# A helical minibinder against an Alcaligenaceae BON domain protein

The binder covered a mostly helical surface on a BON domain-containing protein from Alcaligenaceae. This face offered an aromatic ring, small alanine and threonine side chains, and a scattering of polar groups.

Target: MIRNKLSRAVVMGAAVLALGACAGDPTPRDTAQYTEDASINTNVQAAVVGVPGVHANNIQVTTYEGVVTLRGTVDNKLAAQNAIQAARQVAGVKKVNFDLQLAQR

Starting binder, 94 residues: SEDEELKRLLREIIKELEKIVNEEKVSASEIIDTLKIARKIIKARAKYSKKAKKVLVLIHQTRKNFKRLKKLGAKSDQLKKVLQALINNLKKFV

Computed backbone of the complex, before any changes:
């Protein structure tokens, strides 16, 4: 019940999660979960590097319990948006977090 | 062109990976070693292809996942699931 108070309009708990994760090692704990995350990561990596304006060596893709994180540099805002959307469309992805910078032109 | 050389190499790499995934039992070490060789061949013969960097990163990251699966003691069906995902995505570059 209390956890169902998460609404898309107001997310007060997000800052608390950021504090709790600062020293974490978010690797999968068991083999079945790691296998699923590895499969998702392979599919997301391939989908994201196919996006125009994404350069494979400049972006890192990690997956933990179905949550994908995209980090790095892309050419422009459209490339960032398309990379995030491509990751969201991969089967098994629960959420996409991102920390994407625009490359200097 | 190096793009055509990359495609030719990928067809051969995919063929070898398909043989592995179709075995009754597979070893993580066999997969890890095969992917190491695949990366070396692409670097030696097609590294200036526009798609080679995409393929190399994909193979590198997946190989890292196989190393972890080995440490976790993954069984053949688990290894095959990840290997099939790699095969399916490599086919997109051919």
């Amino acid at each position: 019940m209390i956890r169902n108070k998460l609404s898309r309009a107001v997310v007060m708990g997000a800052a608390v999660l950021a504090l709790g994760a600062c020293a974490g090692d978010p690797t999968p704990r068991d083999t079945a979960q790691y296998t699923e995350d590895a499969s998702i990561n392979t599919n997301v990596q391939a989908a994201v590097v196919g996006v125009p304006g994404v350069h494979a060596n400049n972006i890192q893709v990690t997956t933990y319990e179905g949550v994908v994180t995209l980090r790095g540099t892309v050419d422009n805002k459209l490339a960032a948006q398309n990379a995030i959307q491509a990751a969201r469309q991969v089967a098994g992805v629960k959420k996409v977090n991102f920390d994407l910078q625009l490359a200097q032109r | 062109s190096e793009d055509e050389e990359l495609k030719r190499l990928l067809r051969e790499i995919i063929k070898e990976l398909e043989k592995i995934v179709n075995e009754e039992k597979v070893s993580a070490s066999e997969i890890i070693d095969t992917l190491k060789i695949a990366r070396k061949i692409i670097k030696a013969r097609a590294k200036y292809s526009k798609k080679a960097k995409k393929v190399l990163v994909l193979i590198h990251q997946t190989r890292k996942n196989f190393k972890r699966l080995k440490k976790l003691g993954a069984k053949s069906d688990q290894l095959k699931k990840v290997l099939q995902a790699l095969i399916n995505n490599l086919k997109k570059f051919v």

The binder's third helix ran from target Val49 and Ala56 to Tyr34 and Thr31, while its fourth lay along Thr35, Ser39, Thr42 and Ala46. All structures and binding outcomes here were computed predictions, not measurements. Each step mutated the reference, meaning the best binder so far.

## Step 1: leucine 72 to histidine, phenylalanine 93 to tryptophan

In silico, these mutations sharply lowered affinity. Leu72, on helix 3, had packed against target Thr31 and Tyr34, while Phe93, on helix 4, only grazed Val49. No reliable complex emerged, so neither the added polarity nor the larger ring could be singled out.

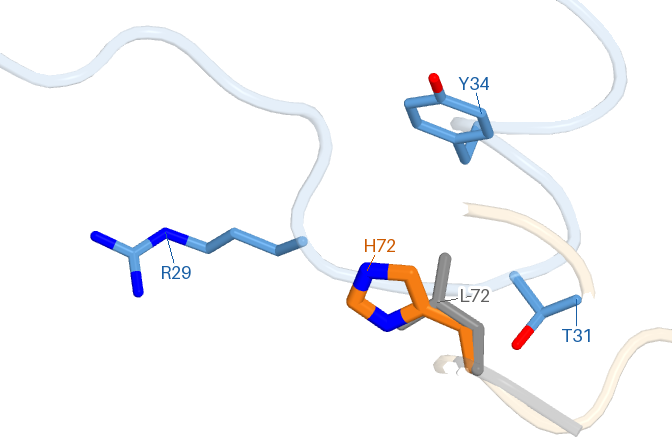
Leucine 72 to histidine, overlaid on the reference pose, with the old side chain gray, the new one orange and target Arg29, Thr31 and Tyr34 blue. Here and below, any dashes link polar atoms that lie close in one sampled model; the text counts only contacts that most of the models share.

## Step 2: valine 26 to isoleucine, lysine 40 to asparagine, lysine 54 to arginine, glutamine 78 to glutamate

This form performed far worse than the reference in the prediction. Positions 26 and 40 made no lasting target contact. Arg54 added a hydrogen bond to the target's Val49 backbone, and Glu78 reached Thr31 as well as Thr35. Binder Thr62 lost its hydrogen bond to Thr42, but that hardly explained so large a drop.

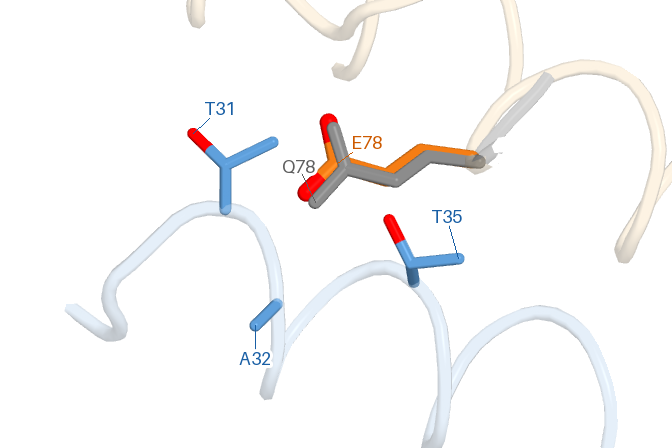
Glutamine 78 to glutamate beside target Thr31, Ala32 and Thr35.

## Step 3: lysine 54 to arginine, glutamine 61 to tyrosine

With this pair applied, predicted binding was greatly reduced. On helix 3, Lys54 had rested on target Val49 and Gln61 had skimmed Gln45. The variant could not be placed reliably. Arg54 had allowed a pose in step 2, hinting that the tyrosine contributed.

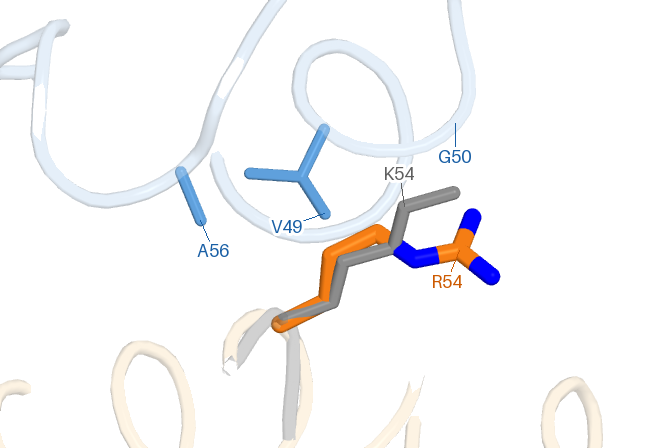
Lysine 54 to arginine, overlaid on the reference pose near target Val49, Gly50 and Ala56.

## Step 4: lysine 53 to leucine, asparagine 65 to serine, leucine 72 to isoleucine, asparagine 89 to phenylalanine

Computed affinity fell steeply, and the binder shifted. Ser65 hydrogen-bonded to target Asn43 instead of Tyr34, Ile72 left Thr31 and Tyr34, and Leu53 found no steady partner. Phe89 moved from Asn43 and Ala46 to Ala38, Asn41 and Thr42. The new contacts apparently could not replace the original alignment.

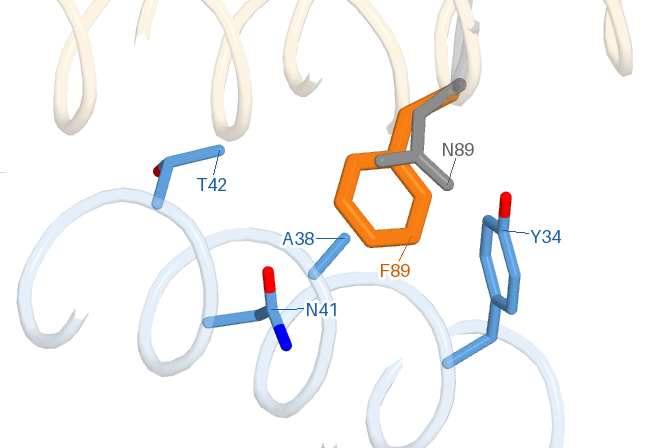
Asparagine 89 to phenylalanine near target Tyr34, Ala38, Asn41 and Thr42, with the old binder overlaid on the new pose.

## Step 5: lysine 53 to tyrosine, threonine 62 to valine, asparagine 65 to valine, leucine 69 to valine

This helix 3 variant was predicted to perform far below the reference. Tyr53 packed on target Ala56 and Asn57, and Val69 kept the leucine's partners. Valine side chains cannot hydrogen-bond, however, so position 62 lost its bond to Thr42 and position 65 let go of Tyr34, plausibly contributing to the decline.

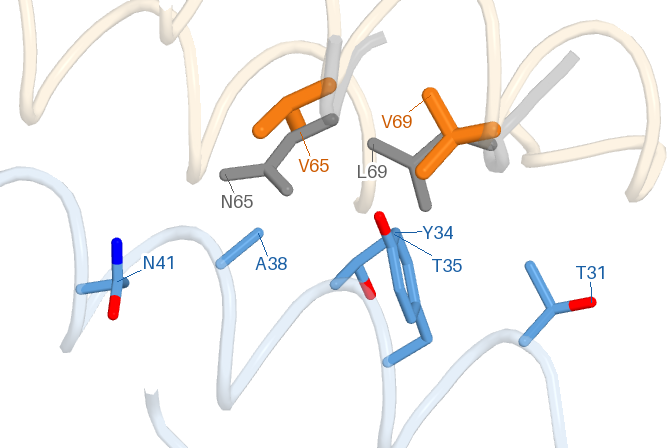
Leucine 69 and asparagine 65, each changed to valine, facing target Tyr34, Thr35 and Ala38.

## Step 6: asparagine 65 to glutamine

With this mutation alone, modelled binding was much weaker and no trustworthy pose remained. Asn65 had hydrogen-bonded to target Tyr34 while packing against it and Ala38. Glutamine carries the same amide one methylene farther out, suggesting that side-chain length mattered here.

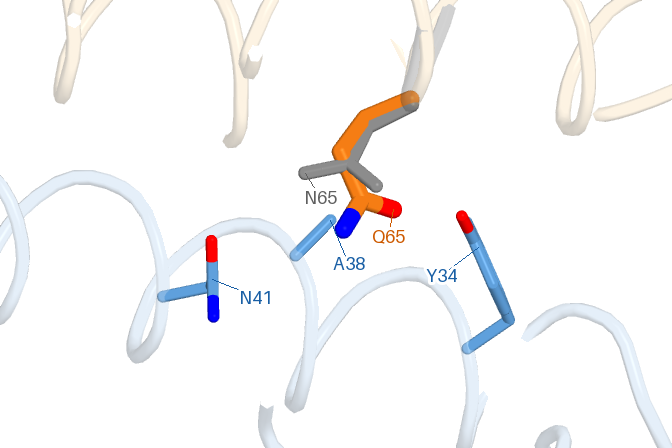
Asparagine 65 to glutamine, overlaid on the reference pose near target Tyr34, Ala38 and Asn41.

## Step 7: leucine 69 to asparagine, leucine 72 to isoleucine

In silico, affinity dropped heavily, and the placement became uncertain. Both leucines had packed on target Tyr34. A polar amide at 69 and a beta-branched residue at 72 may have spoiled this nonpolar cover for the ring.

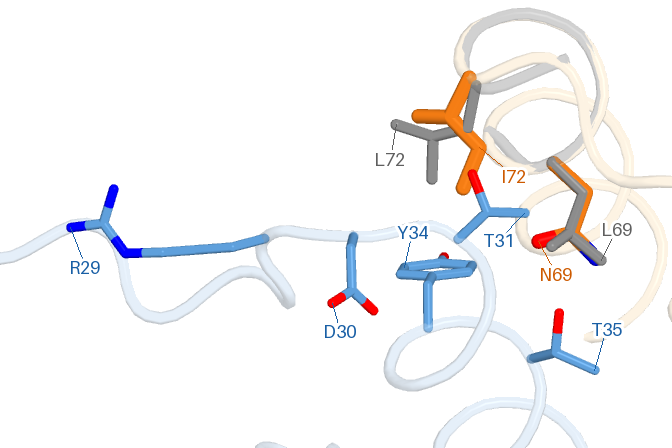
Leucine 69 to asparagine and leucine 72 to isoleucine, overlaid on the reference pose near target Thr31, Tyr34 and Thr35.

## Step 8: asparagine 65 to arginine, valine 82 to tyrosine

The pair fared far worse than the reference in the model, with no dependable complex. Asn65 and Val82 had approached target Ala38 from neighboring helices. An alanine lets a partner sit close, so larger side chains probably lacked room.

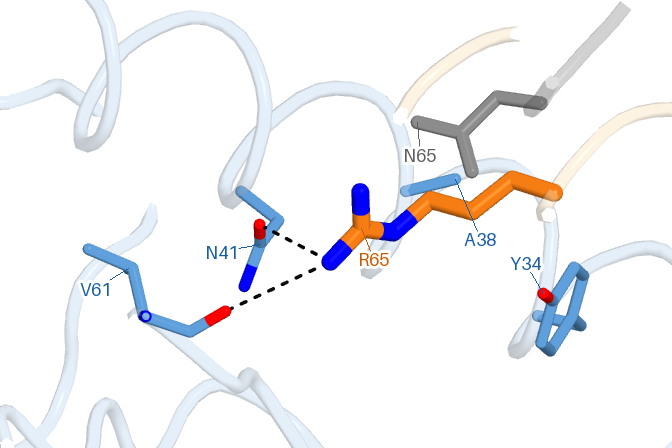
Asparagine 65 to arginine near target Tyr34, Ala38, Asn41 and Val61.

## Step 9: arginine 68 to phenylalanine, alanine 74 to asparagine

With these mutations, expected binding was greatly weakened. Arg68 had lain against target Tyr34, and Ala74, in a loop, had brushed Thr31. Phenylalanine can pair with a tyrosine ring, but no credible pose formed and the cause remained unclear.

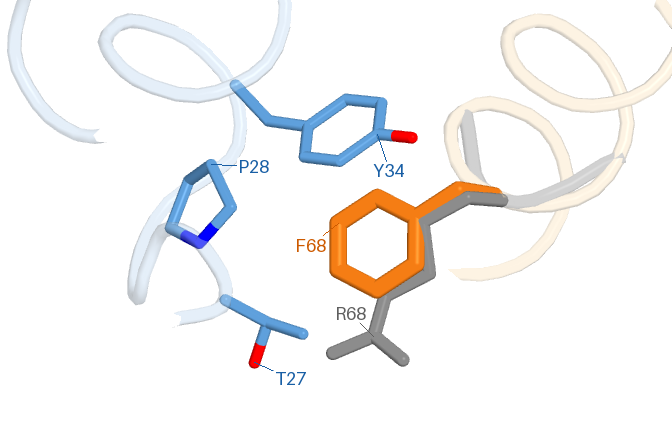
Arginine 68 to phenylalanine, overlaid on the reference pose near target Thr27, Pro28 and Tyr34.

## Step 10: leucine 58 to phenylalanine, arginine 68 to lysine, leucine 72 to tyrosine, leucine 86 to asparagine

Predicted affinity fell markedly, and the binder found no convincing position. Leu58 and Leu86 had packed on target Thr42, and Arg68 and Leu72 on Tyr34. Replacing the leucines with rings or an amide may have disrupted both patches.

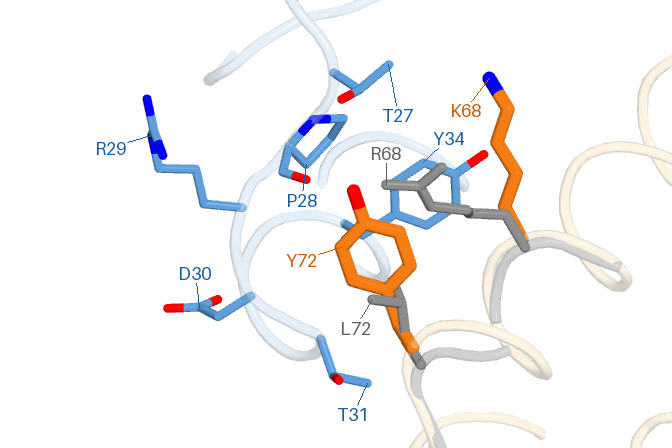
Leucine 72 to tyrosine and arginine 68 to lysine, overlaid on the reference pose near target Arg29, Thr31 and Tyr34.

## Step 11: lysine 50 to glutamate, asparagine 65 to aspartate

This form outperformed the reference in the prediction and replaced it. Asp65, nearly identical in shape to asparagine, kept the hydrogen bond to target Tyr34 and the packing on Tyr34 and Ala38. Glu50 brushed His55, where lysine had made no steady contact. A carboxylate may accept the tyrosine's hydrogen bond more strongly, but either mutation could have supplied the gain.

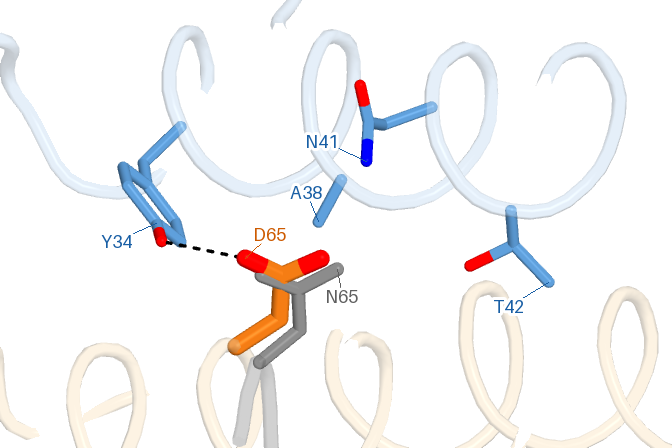
Asparagine 65 to aspartate beside target Tyr34, Ala38, Asn41 and Thr42.

## Step 12: valine 57 to tyrosine, aspartate 65 to glutamate, leucine 69 to tyrosine, lysine 81 to serine

With this set, computed binding was severely reduced, leaving no reliable pose. Tyrosines replaced smaller side chains facing target Ala56 and Tyr34, and serine could not preserve Lys81's salt bridge to target Glu36. Glu65 also repeated the lengthening tried in step 6.

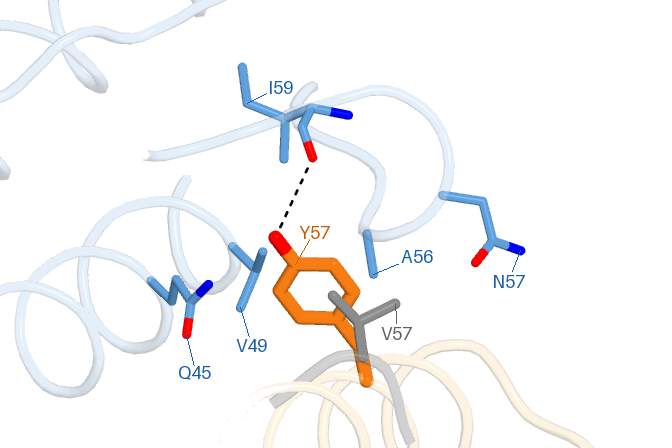
Valine 57 to tyrosine near target Gln45, Val49, Ala56 and Asn57.

## Step 13: asparagine 89 to valine

In silico, this mutation raised affinity, and it was carried forward. Position 89 traded its hydrogen bond to target Asn43 for packing across Thr42, Asn43 and Ala46, while binder Ala85 gained contact with Ser39. A compact nonpolar group seemed to suit this site, even though Leu58 left target Thr42 and Thr62 lost its hydrogen bond there.

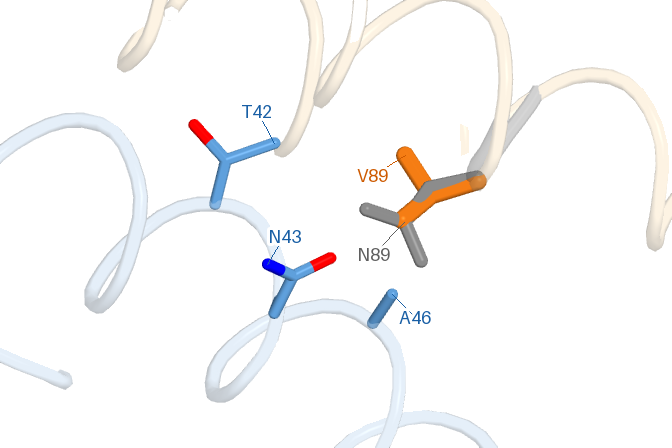
Asparagine 89 to valine against target Thr42, Asn43 and Ala46, with the old binder overlaid on the new pose.

## Step 14: lysine 54 to alanine, arginine 68 to glutamate, leucine 72 to methionine, glutamine 78 to phenylalanine

The variant was predicted to perform better and became the reference. Phe78 spread across target Thr31, Ala32 and Thr35, where glutamine had reached only Thr35. Ala54 still packed on Val49, and Glu68 and Met72 on Tyr34, although position 72 lost its packing and backbone hydrogen bond with Thr31. Binder Leu69 left Thr35, while Glu50 gained a hydrogen bond to target His55. The ring's broader coverage plausibly helped, but no mutation was tested alone.

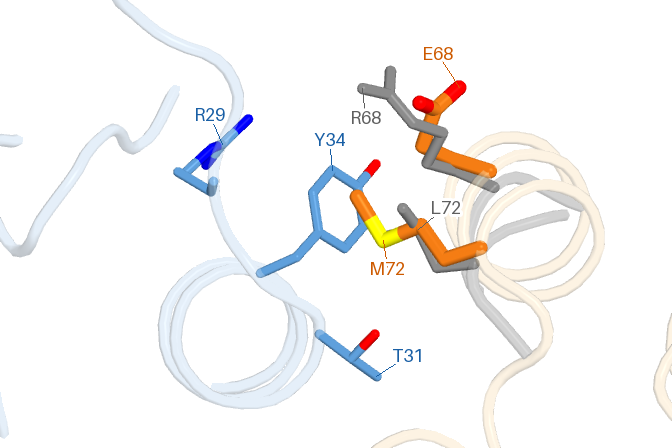
Leucine 72 to methionine and arginine 68 to glutamate near target Arg29, Thr31 and Tyr34.

## Step 15: leucine 58 to serine

With serine here, modelled binding was reduced. Leu58 had packed on target Gln45 and Ala46, whereas serine only grazed Gln45, and binder Val89 lost contact with Asn43. The short polar side chain probably left this patch underfilled.

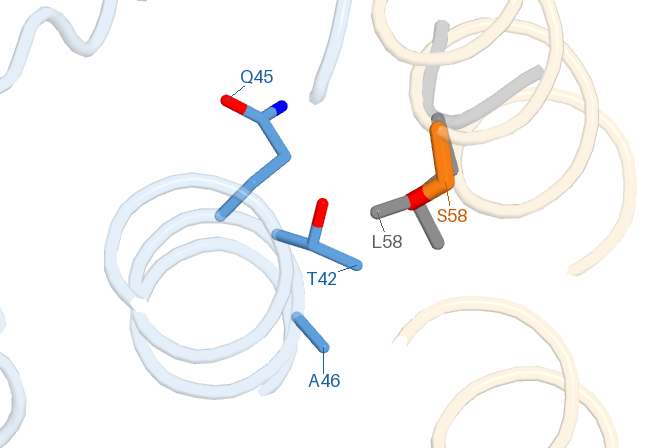
Leucine 58 to serine opposite target Thr42, Gln45 and Ala46.

## Step 16: aspartate 65 to glutamate, methionine 72 to isoleucine, phenylalanine 78 to isoleucine, valine 82 to leucine

Computed affinity dropped substantially. Glu65 and Ile72 both lost contact with target Tyr34, Ile78 gave up Ala32, and Leu82 gave up Thr35. The salt bridge from binder Lys81 to Glu36 also broke. Losing the Tyr34 hydrogen bond fitted a preference for short side chains at 65, without isolating the cause.

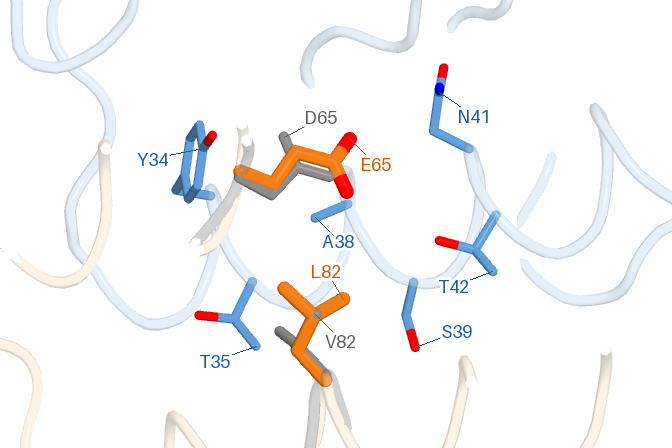
Aspartate 65 to glutamate and valine 82 to leucine near target Tyr34, Thr35 and Ala38, with the old binder overlaid on the new pose.

## Step 17: glutamate 50 to aspartate, alanine 85 to phenylalanine, valine 89 to lysine, phenylalanine 93 to histidine

This form fell far short of the reference in the prediction and could not be positioned with confidence. Ala85 and Val89 had sat against target Thr42, where a ring and a long charged chain may have been hard to accommodate. Asp50 had less reach toward His55, while position 93 had only skimmed Val49.

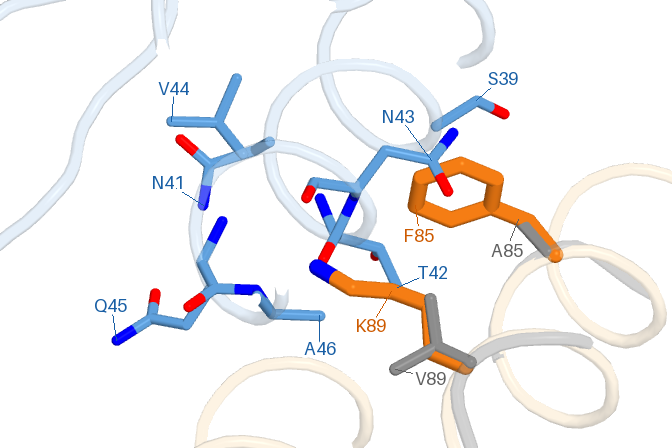
Valine 89 to lysine and alanine 85 to phenylalanine, overlaid on the reference pose near target Ser39, Thr42, Asn43 and Ala46.

## The final design

The best design came from step 14 and included the mutations of steps 11 and 13. It was predicted to bind far better than the start, with a confidently modelled interface.

Final binder: SEDEELKRLLREIIKELEKIVNEEKVSASEIIDTLKIARKIIKARAKYSEKAKAVLVLIHQTRKDFKELKKMGAKSDFLKKVLQALINVLKKFV

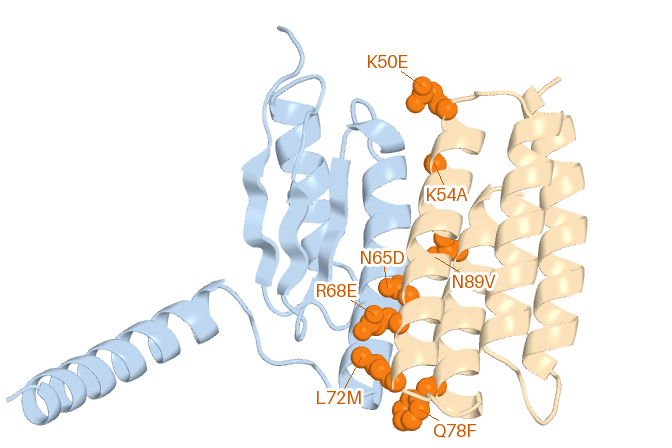
The final complex, with the target pale blue, the binder pale orange and side chains that differ from the start as orange spheres.

## What this target wants

Around target Tyr34, the predictions favored a short hydrogen-bond acceptor at binder position 65, aspartate or asparagine, with Glu68, Leu69 and Met72 packing on the ring. Along the same target helix, they favored compact nonpolar residues at 82, 85 and 89, and leucine at 58 against Gln45 and Ala46.

The best model also placed Phe78 over target Thr31, Ala32 and Thr35, paired Lys81 with Glu36 and Glu50 with His55, and set Ala54 and Val57 against Val49 and Ala56, respectively. None of these was tested alone.

Single mutations argued against lengthening position 65 or putting a small polar residue at 58. Bulky residues at 82, 85 or 89 and isoleucine at 72 also accompanied large predicted losses, though always alongside other changes.